Antibody Fv variants against a MarR family winged helix-turn-helix regulator

The site on this target sets a mixed chemical problem. A few nonpolar side chains, from a phenylalanine, a leucine and a proline, lie among charged ones of both signs, with acids at the start of a helix and an arginine on a neighbouring strand. A binder has to cover the nonpolar part without burying charge unpaired or bringing like charges together. The target is a MarR family transcriptional regulator from an unclassified Paenibacillus; proteins of this family bind DNA through a winged helix-turn-helix fold. The binder is an antibody Fv, with heavy chain HC and light chain LC. All structures and binding outcomes described here were computed by models; none was measured in a laboratory.

Target sequence: MAKEMGQVFSSSVKTSCTKLEILCHIHSRTEMNQLELQTLLGVDAAAVTRHLRDLKEQQLIFSRKNENDKRNIIVALTPQGESELTELTRRKELFLDKMTRDFSDEELKVMTSFIARISSNLK

Starting design: VH: EVQLQQSGAELVRAGSSVKMSCKASGYDFTKHNMNWVKQRPGQGLEWIGYIFPKNDYKKYNEKFKGKTTLTVDKSSSTAYMQLRSLTSEDSAVYFCARDTVTAESIFLAYWGQGTTLTVSS VL: DIQMTQTTSSLSASLGDRVTISCRASQDGSKNINWYQQKPDGTVSLLIYYIDDLASGVPSRFSGSGSGTDYSLTISNLEQEDIATYFCQQFHGNTFTFGGGTKLEIK

Co-folded model of the target and the binder:
Amino acid sequence: MAKEMGQVFSSSVKTSCTKLEILCHIHSRTEMNQLELQTLLGVDAAAVTRHLRDLKEQQLIFSRKNENDKRNIIVALTPQGESELTELTRRKELFLDKMTRDFSDEELKVMTSFIARISSNLK
Amino acid sequence: EVQLQQSGAELVRAGSSVKMSCKASGYDFTKHNMNWVKQRPGQGLEWIGYIFPKNDYKKYNEKFKGKTTLTVDKSSSTAYMQLRSLTSEDSAVYFCARDTVTAESIFLAYWGQGTTLTVSS
Amino acid sequence: DIQMTQTTSSLSASLGDRVTISCRASQDGSKNINWYQQKPDGTVSLLIYYIDDLASGVPSRFSGSGSGTDYSLTISNLEQEDIATYFCQQFHGNTFTFGGGTKLEIK
């Protein structure tokens, strides 16, 4: 289920859930350091580094070193990154609308609570 | 070679609208923002906004929201700026400028020759 | 929002002089500080980007420096062709902000 949803998301939105989440976090804060991203995303440093490298190659983010702490990498959206985020967000909304079609708001709340309970039981 | 060729000088009456153009060549028009910059006589440079031709995304300086509309025609590689409700304060030279983005920086690398707008009462 | 201040609006110097033009940002935003030259005929061109990187074709007598909120442009050996107005500019929060400009004249 989760793997199939991730694959449909990636094909429909033209980016991974994690990459889109990174762009959203950076946008909301104007700038942020890589360690903050690792904490917010709950993923390891290697995964964040790989995603940031891909985003830099697409010219969607700036990155710079803090002159006082060279391990502190600061990232911000480029103008291309901000404009692409707008388009990716639109595609995400269409995907979410499709995924939740024929569910009421009450049904979605119940489904969310069931998933949370399942997650809690697996801990 | 990157070139930005702007439309000719305009003389228009106060209260009217004007639309000026910036024709781009020598690069992929859809992959770079087109910026617009205002300069009143004897004054400094003032950023108006940019448009990203690929998806029509626009960002405006707050001062120019409501005054300015930026558009593009991808088929002719031409950017347009429309100014409305013209007053004498709108008399200026207007530049288009294409940015360049690196991993760390962004700057206005290529400039058009400017379009002079004179607003008469 | 960011303000960029060039307190010196006009500056006169002799050929061969070392000239420094100052620029202050209202807050420490980013290292995206650029300098532009506007010739007397009105043409504008990029001179320096990212504080101290020279644009293509710019003579090595031009240099940039600064950090935090204080930035400067230096011309080490003033030449006749350097008659122009010089603008600093910062990019922050996906917006561009220019300084008021410093007009440089030769005595």
């Amino acid at each position: 289920m989760a793997k199939e949803m991730g694959q449909v998301f990636s094909s429909s939105v033209k980016t991974s859930c994690t990459k889109l989440e990174i762009l959203c976090h950076i946008h909301s804060r104007t700038e942020m350091n890589q360690l903050e991203l690792q904490t917010l995303l709950g993923v390891d440093a290697a995964a964040v580094t790989r995603h940031l490298r891909d985003l830099k190659e697409q010219q969607l983010i700036f990155s710079r070193k803090n002159e006082n702490d060279k391990r502190n990498i600061i990232v911000a959206l480029t103008p291309q990154g901000e404009s692409e985020l707008t388009e990716l967000t639109r595609r995400k909304e269409l995907f979410l609308d499709k995924m939740t079609r024929d569910f009421s708001d009450e049904e979605l709340k119940v489904m969310t609570s069931f998933i949370a309970r399942i997650s809690s039981n697996l801990k | 070679e990157v070139q930005l060729q702007q439309s000719g000088a305009e003389l228009v009456r106060a209260g009217s609208s004007v639309k000026m153009s910036c024709k781009a060549s020598g690069y992929d028009f859809t992959k770079h923002n087109m910026n617009w910059v205002k300069q009143r006589p004897g004054q400094g440079l003032e950023w108006i906004g940019y448009i990203f031709p690929k998806n029509d995304y626009k960002k405006y300086n707050e001062k120019f929201k409501g005054k300015t509309t930026l558009t593009v025609d991808k088929s002719s590689s031409t950017a347009y700026m429309q100014l409305r409700s013209l007053t004498s304060e709108d008399s200026a030279v207007y530049f288009c400028a294409r940015d360049t983005v690196t991993a760390e920086s962004i700057f206005l690398a290529y400039w058009g020759q400017g379009t002079t707008l004179t607003v008469s009462s | 929002d960011i303000q960029m201040t060039q307190t010196t609006s006009s500056l006169s110097a002799s050929l061969g002089d070392r000239v420094t033009i100052s620029c202050r940002a209202s807050q420490d935003g980013s290292k995206n500080i650029n300098w532009y030259q506007q010739k007397p005929d009105g043409t504008v061109s990029l001179l320096i980007y990212y504080i101290d990187d020279l644009a293509s074709g710019v003579p090595s007598r031009f240099s940039g420096s600064g950090s935090g909120t204080d930035y400067s442009l230096t011309i080490s050996n003033l030449e006749q062709e350097d008659i122009a107005t010089y603008f600093c500019q910062q990019f922050h929060g996906n917006t561009f902000t220019f300084g008021g400009g410093t007009k440089l004249e030769i005595k």

Residues are numbered sequentially along each chain, not by an antibody scheme. In the starting model, HC Y50, HC I106 and LC F91 lay against target P79, and the last two also met target F62. HC Y57 and HC K59 engaged target E82, HC K54 paired with target E84, and LC K31 paired with target E67. The HC A103 backbone hydrogen-bonded to the backbone of target S63. Each variant below was built on the best design so far.

1. The first variant carried the mutation LC Y50V, in CDR-L2. The tyrosine made only a marginal contact with target R64. The variant was superior by the score and became the best design so far. V50 itself had no lasting contact with the target, but LC N94 gained modelled hydrogen bonds to the backbone of target L77 and T78 and now lay against P79, while HC N55 lost its hydrogen bond to the backbone of S83. The tyrosine was probably contributing little, although the contacts do not show why removing it should help.

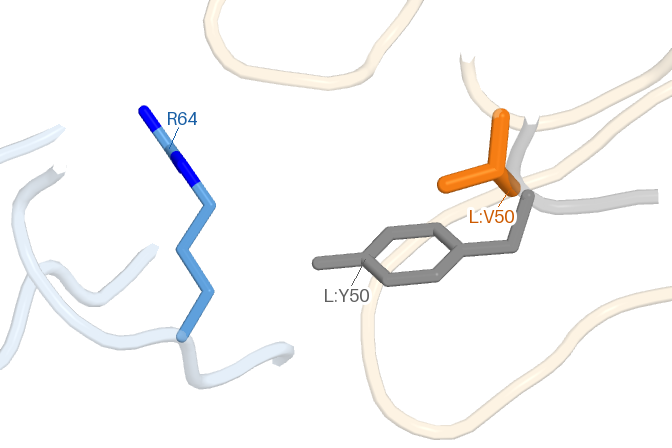
LC Y50V beside target R64, with the old side chain in gray, the new one in orange and the target residue in blue. Dashes in these pictures mark polar contacts in a single prediction; only those that persist from model to model count as bonds in the text.

2. The next variant combined LC S30M in CDR-L1 with LC G93L in CDR-L3. S30 lightly touched target R64, and G93 was at the edge of target T30 and E82. By the score the pair was inferior by a large margin, and the best design so far stayed in place. The model gave no reliable placement for either new side chain, so no contacts can be read. One plausible reason is that two nonpolar side chains were put among charged and polar neighbours; the two effects cannot be separated.

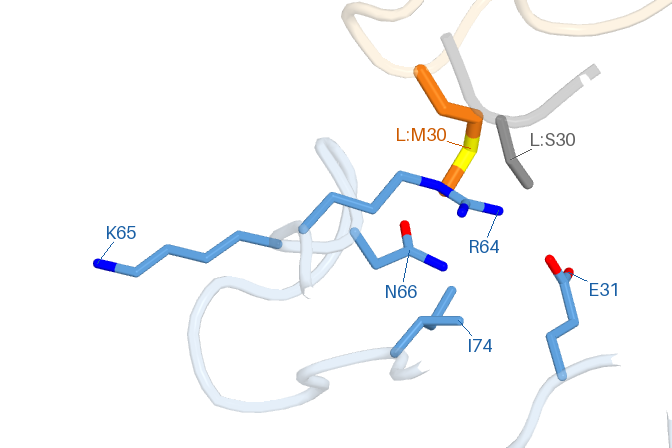
LC S30M with target residues E31, R64, K65, N66 and I74.

3. Position 30 of LC was then changed alone, with the mutation S30K. As before, the serine had only a slight contact with target R64. This variant was predicted to be harmful, by a clear but not extreme margin, and was not carried forward. K30 formed a modelled salt bridge with target E31 but also put a positive charge close to R64. That repulsion may have cost at least as much as the salt bridge returned.

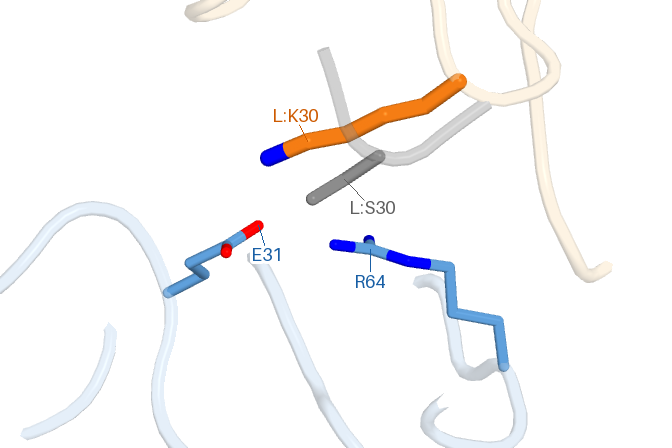
LC S30K with target residues E31 and R64.

4. Two mutations in CDR-H3 came together: HC T102L and HC E104L. T102 grazed target F62, and E104 was loosely in reach of F62, S63 and R64. The modelled interaction got much weaker, and the variant was dropped. Neither leucine could be placed with confidence. Losing the acid near positively charged R64 is a possible cause, but T102L was never tested separately.

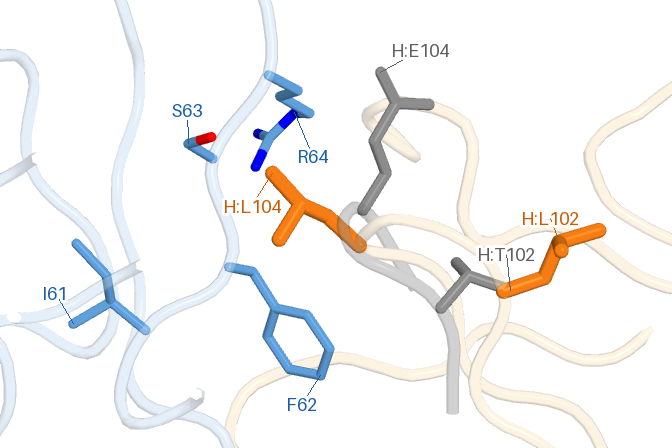
HC T102L and HC E104L, laid onto the earlier design's pose, with target residues I61, F62, S63 and R64.

5. In CDR-H2, the mutation HC F52V replaced a phenylalanine that had met target Q80 and S83 in the starting model but had no lasting contact in the best design so far. The modelled interaction got stronger, and this variant became the new best. V52 rested against target P79 and S83, the HC N55 hydrogen bond to the backbone of S83 returned, and HC V101 again touched T78. LC N94 lost its hydrogen bond to the backbone of T78. A smaller nonpolar side chain probably suits the space beside the proline better than the bulky aromatic ring.

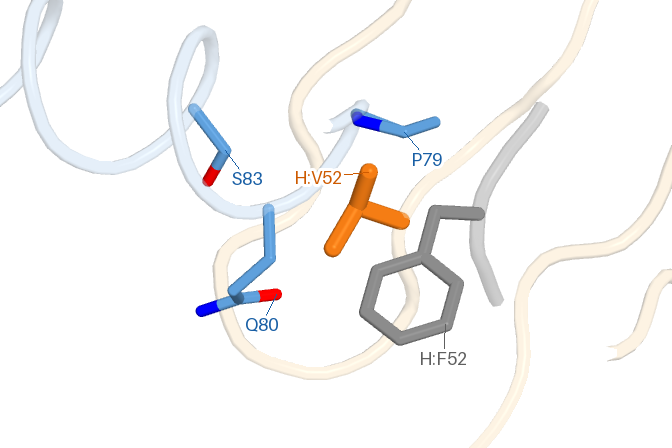
HC F52V with target residues P79, Q80 and S83.

6. The mutation HC A103G came next, in CDR-H3, where A103 held its backbone-to-backbone hydrogen bond with target S63. The variant was predicted to be harmless: it scored level with the best design so far, which was kept. G103 made the same backbone hydrogen bond. The alanine methyl group therefore seems to matter little here.

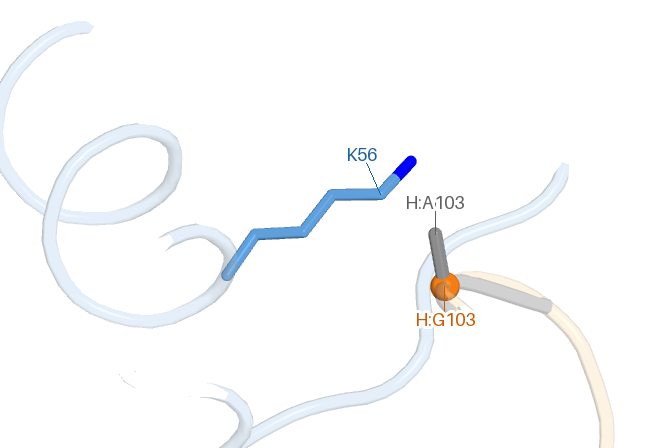
HC A103G with target residue K56.

7. This variant joined HC N33K in CDR-H1 to HC S105W in CDR-H3. N33 had a faint contact with target P79, and S105 had a similar one with F62. The pair was predicted to be strongly harmful, and the best design so far was unchanged. Neither new side chain had a trustworthy position in the model. Both are much larger than the residues they replaced, so crowding is a reasonable guess, but the share of each is unknown.

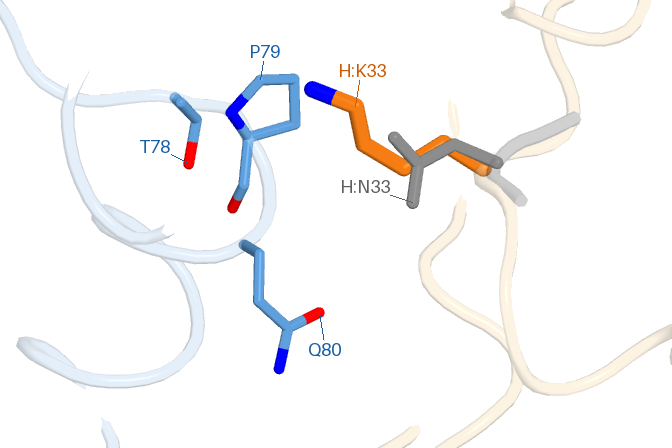
HC N33K, laid onto the earlier design's pose, with target residues T78, P79 and Q80.

8. HC Y50R altered a CDR-H2 tyrosine that lay against target P79 and hydrogen-bonded to E82. By the score, the variant was neither superior nor inferior in any meaningful way, and it was not adopted. R50 still lay against P79 but no longer hydrogen-bonded to E82. Elsewhere, HC K59 gained contact with E82 and LC S30 a hydrogen bond to R64, while LC F91 lost its contact with P79. The kept contact with P79 may explain why so little changed.

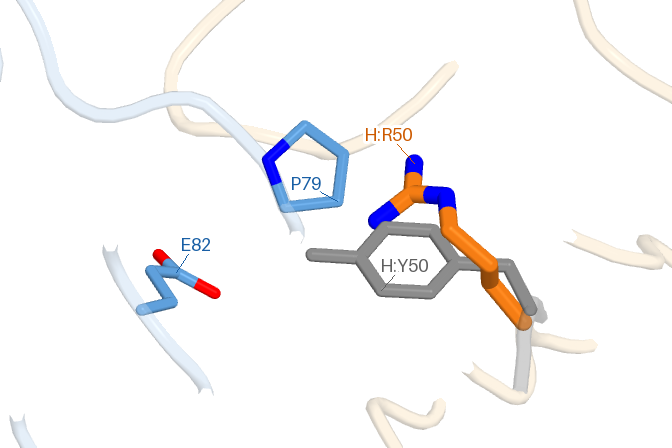
HC Y50R with target residues P79 and E82.

9. Two mutations were made on different chains: HC N33V in CDR-H1 and LC N94Q in CDR-L3. N33 only skimmed target P79, whereas N94 hydrogen-bonded to the backbone of L77 and to E82, and also lay against E82. Together they were predicted to be helpful, and the variant became the best design so far. V33 now sat against P79 and Q80. Q94 kept the hydrogen bond to the backbone of L77 and its contact with E82, but not the hydrogen bond to E82. HC Y57 and HC K59 also lost their polar links to E82, and HC V101 moved from F62 to Q59. Nonpolar contact between V33 and the proline is a likely contributor, though the pair was not split.

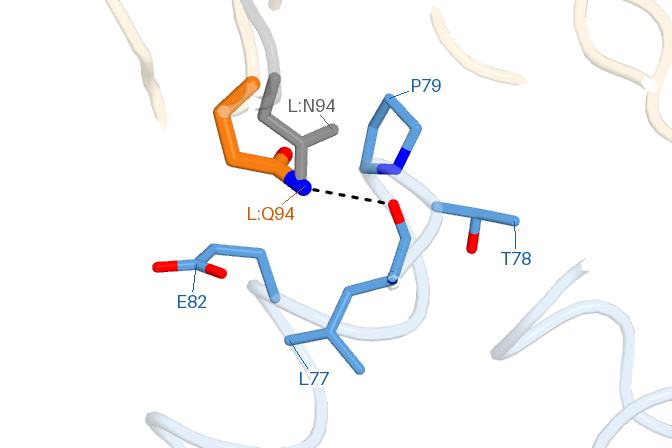
LC N94Q with target residues L77, T78, P79 and E82.

10. HC A103 was revisited with the mutation A103Q. The alanine still made only its backbone-to-backbone hydrogen bond with target S63. No real change in predicted binding followed, and the best design so far stood. Q103 kept that bond and added contact with target K56. This polar contact at a charged side chain was probably worth little.

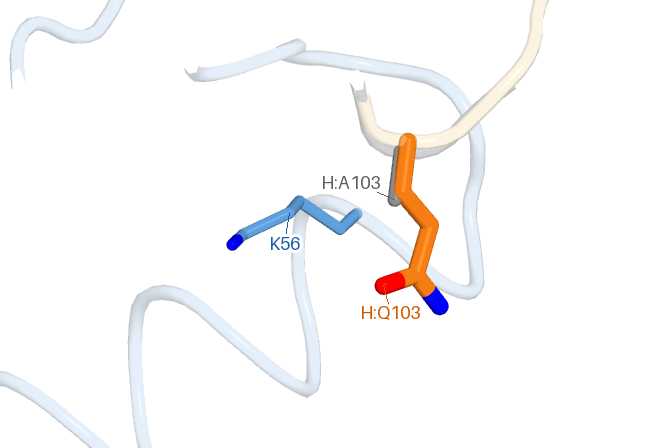
HC A103Q with target residue K56.

11. The mutation LC G93E put an acid in CDR-L3, where the glycine just brushed target T30. The modelled interaction got neither stronger nor weaker, and the variant was set aside. E93 had no lasting contact with the target, which is consistent with the flat result.

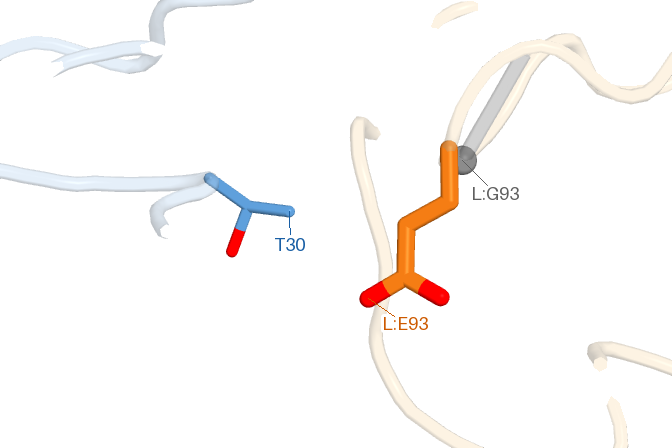
LC G93E with target residue T30.

12. LC S30K was tried again, this time with HC S105A. S30 had its usual slight contact with target R64, and S105 a slight one with F62. The pair was predicted to be harmless, and the best design so far was retained. K30 paired with target E31, lay against E31 and R64, and hydrogen-bonded to R64 through its own backbone. A105 kept only the faint contact with F62. Attraction to E31 and repulsion from R64 may roughly have cancelled.

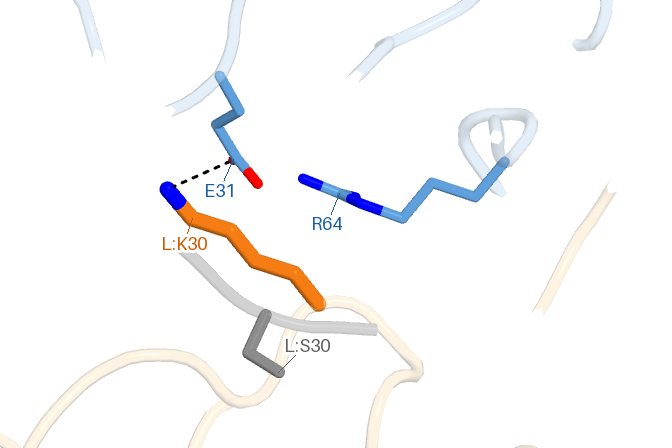
LC S30K with target residues E31 and R64.

13. This variant paired HC V101N in CDR-H3 with LC F91I in CDR-L3. V101 sat against target Q59 and T78, and F91 covered F62 and P79. By the score the variant was clearly inferior, and it was rejected. N101 hydrogen-bonded to Q80, but I91 had no lasting contact. New contacts from LC H92 and G93 to E31, and from LC Q94 to L77, did not make up the difference. Loss of the aromatic cover over F62 and P79 is the likeliest cause, though the V101N effect was not isolated.

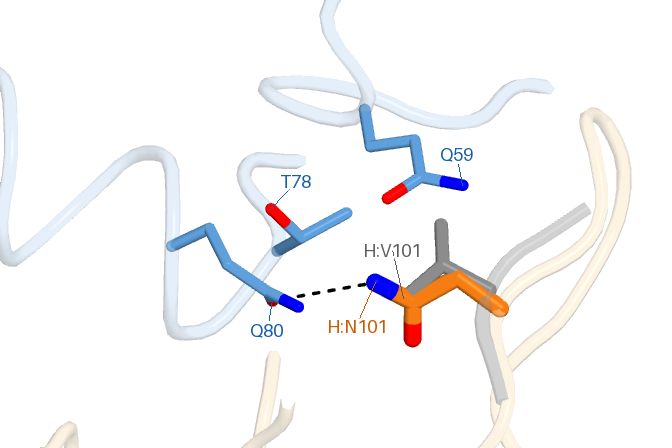
HC V101N with target residues Q59, T78 and Q80.

14. HC S105A returned with LC V50Y, which restored the original tyrosine. S105 lightly touched target F62, while V50 had no lasting contact. The result was a tie by the score, so the best design so far remained. A105 kept the faint contact with F62, Y50 regained a marginal one with R64, and HC V101 lost T78. Both positions seem too peripheral for these swaps to matter much.

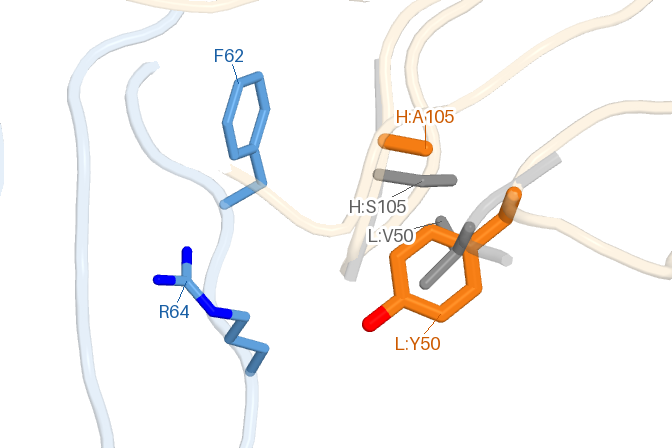
HC S105A and LC V50Y with target residues F62 and R64.

15. The last variant changed neighbours in CDR-L1, LC S30K and LC K31Y. Both original residues had only slight contact with target R64. The combination was predicted to be harmless, and it did not replace the best design so far. K30 again brought like charge close to R64, this time without a salt bridge to E31, while Y31 lay against R64 and K65. The tyrosine's contacts may have offset the repulsion.

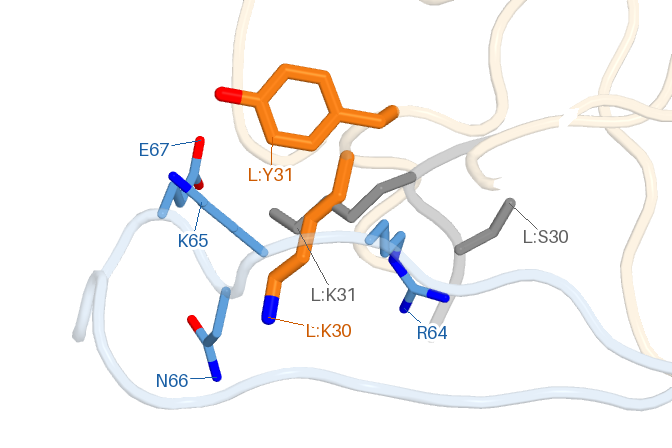
LC S30K and LC K31Y with target residues R64, K65, N66 and E67.

The best design overall is therefore the variant from paragraph 9, which carries HC N33V, HC F52V, LC Y50V and LC N94Q. It was predicted to be far superior to the starting design, with moderate confidence in its modelled interface.

Best design: VH: EVQLQQSGAELVRAGSSVKMSCKASGYDFTKHVMNWVKQRPGQGLEWIGYIVPKNDYKKYNEKFKGKTTLTVDKSSSTAYMQLRSLTSEDSAVYFCARDTVTAESIFLAYWGQGTTLTVSS VL: DIQMTQTTSSLSASLGDRVTISCRASQDGSKNINWYQQKPDGTVSLLIYVIDDLASGVPSRFSGSGSGTDYSLTISNLEQEDIATYFCQQFHGQTFTFGGGTKLEIK

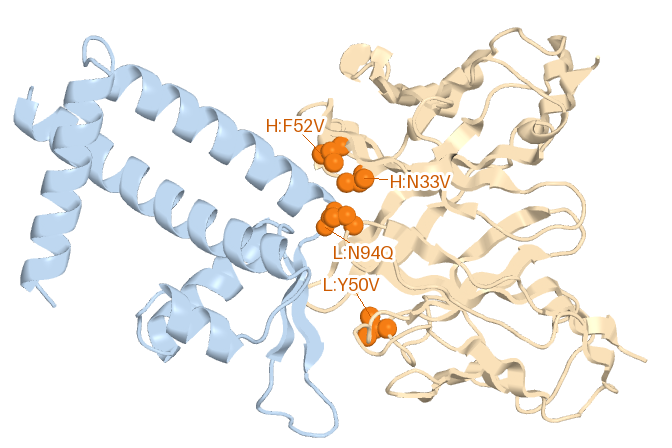
The whole modelled complex, with the target in pale blue, the binder in pale orange and the side chains that differ from the start as orange spheres.

The predictions favor a binder that covers target P79 and F62 with well-fitted nonpolar and aromatic side chains. In HC, small nonpolar residues did well at 52 and probably at 33, next to P79, while I106 spans P79 and F62. Position 50 of HC needs a side chain that can lie along P79, and tyrosine and arginine scored alike. LC F91 appears worth keeping as an aromatic, and HC V101 as a nonpolar residue, though they were only changed together.

Polar contacts work best here as support. HC N55 reaches S83, HC Y57 covers E82, S83 and T86, and LC 94 suits an amide side chain that can hydrogen-bond to the backbone of L77. HC 103 contributes through its backbone, so its side chain is fairly free.

The predictions advise against leucines at HC 102 and 104 together, nonpolar side chains at LC 30 and 93 together, and large ones at HC 33 and 105 together, without showing which member of each pair does the harm. A lysine at LC 30 offers no predicted gain: it can pair with E31, but it sits too near R64. LC 50 is less settled, since valine helped early on but restoring tyrosine later, alongside HC S105A, cost nothing.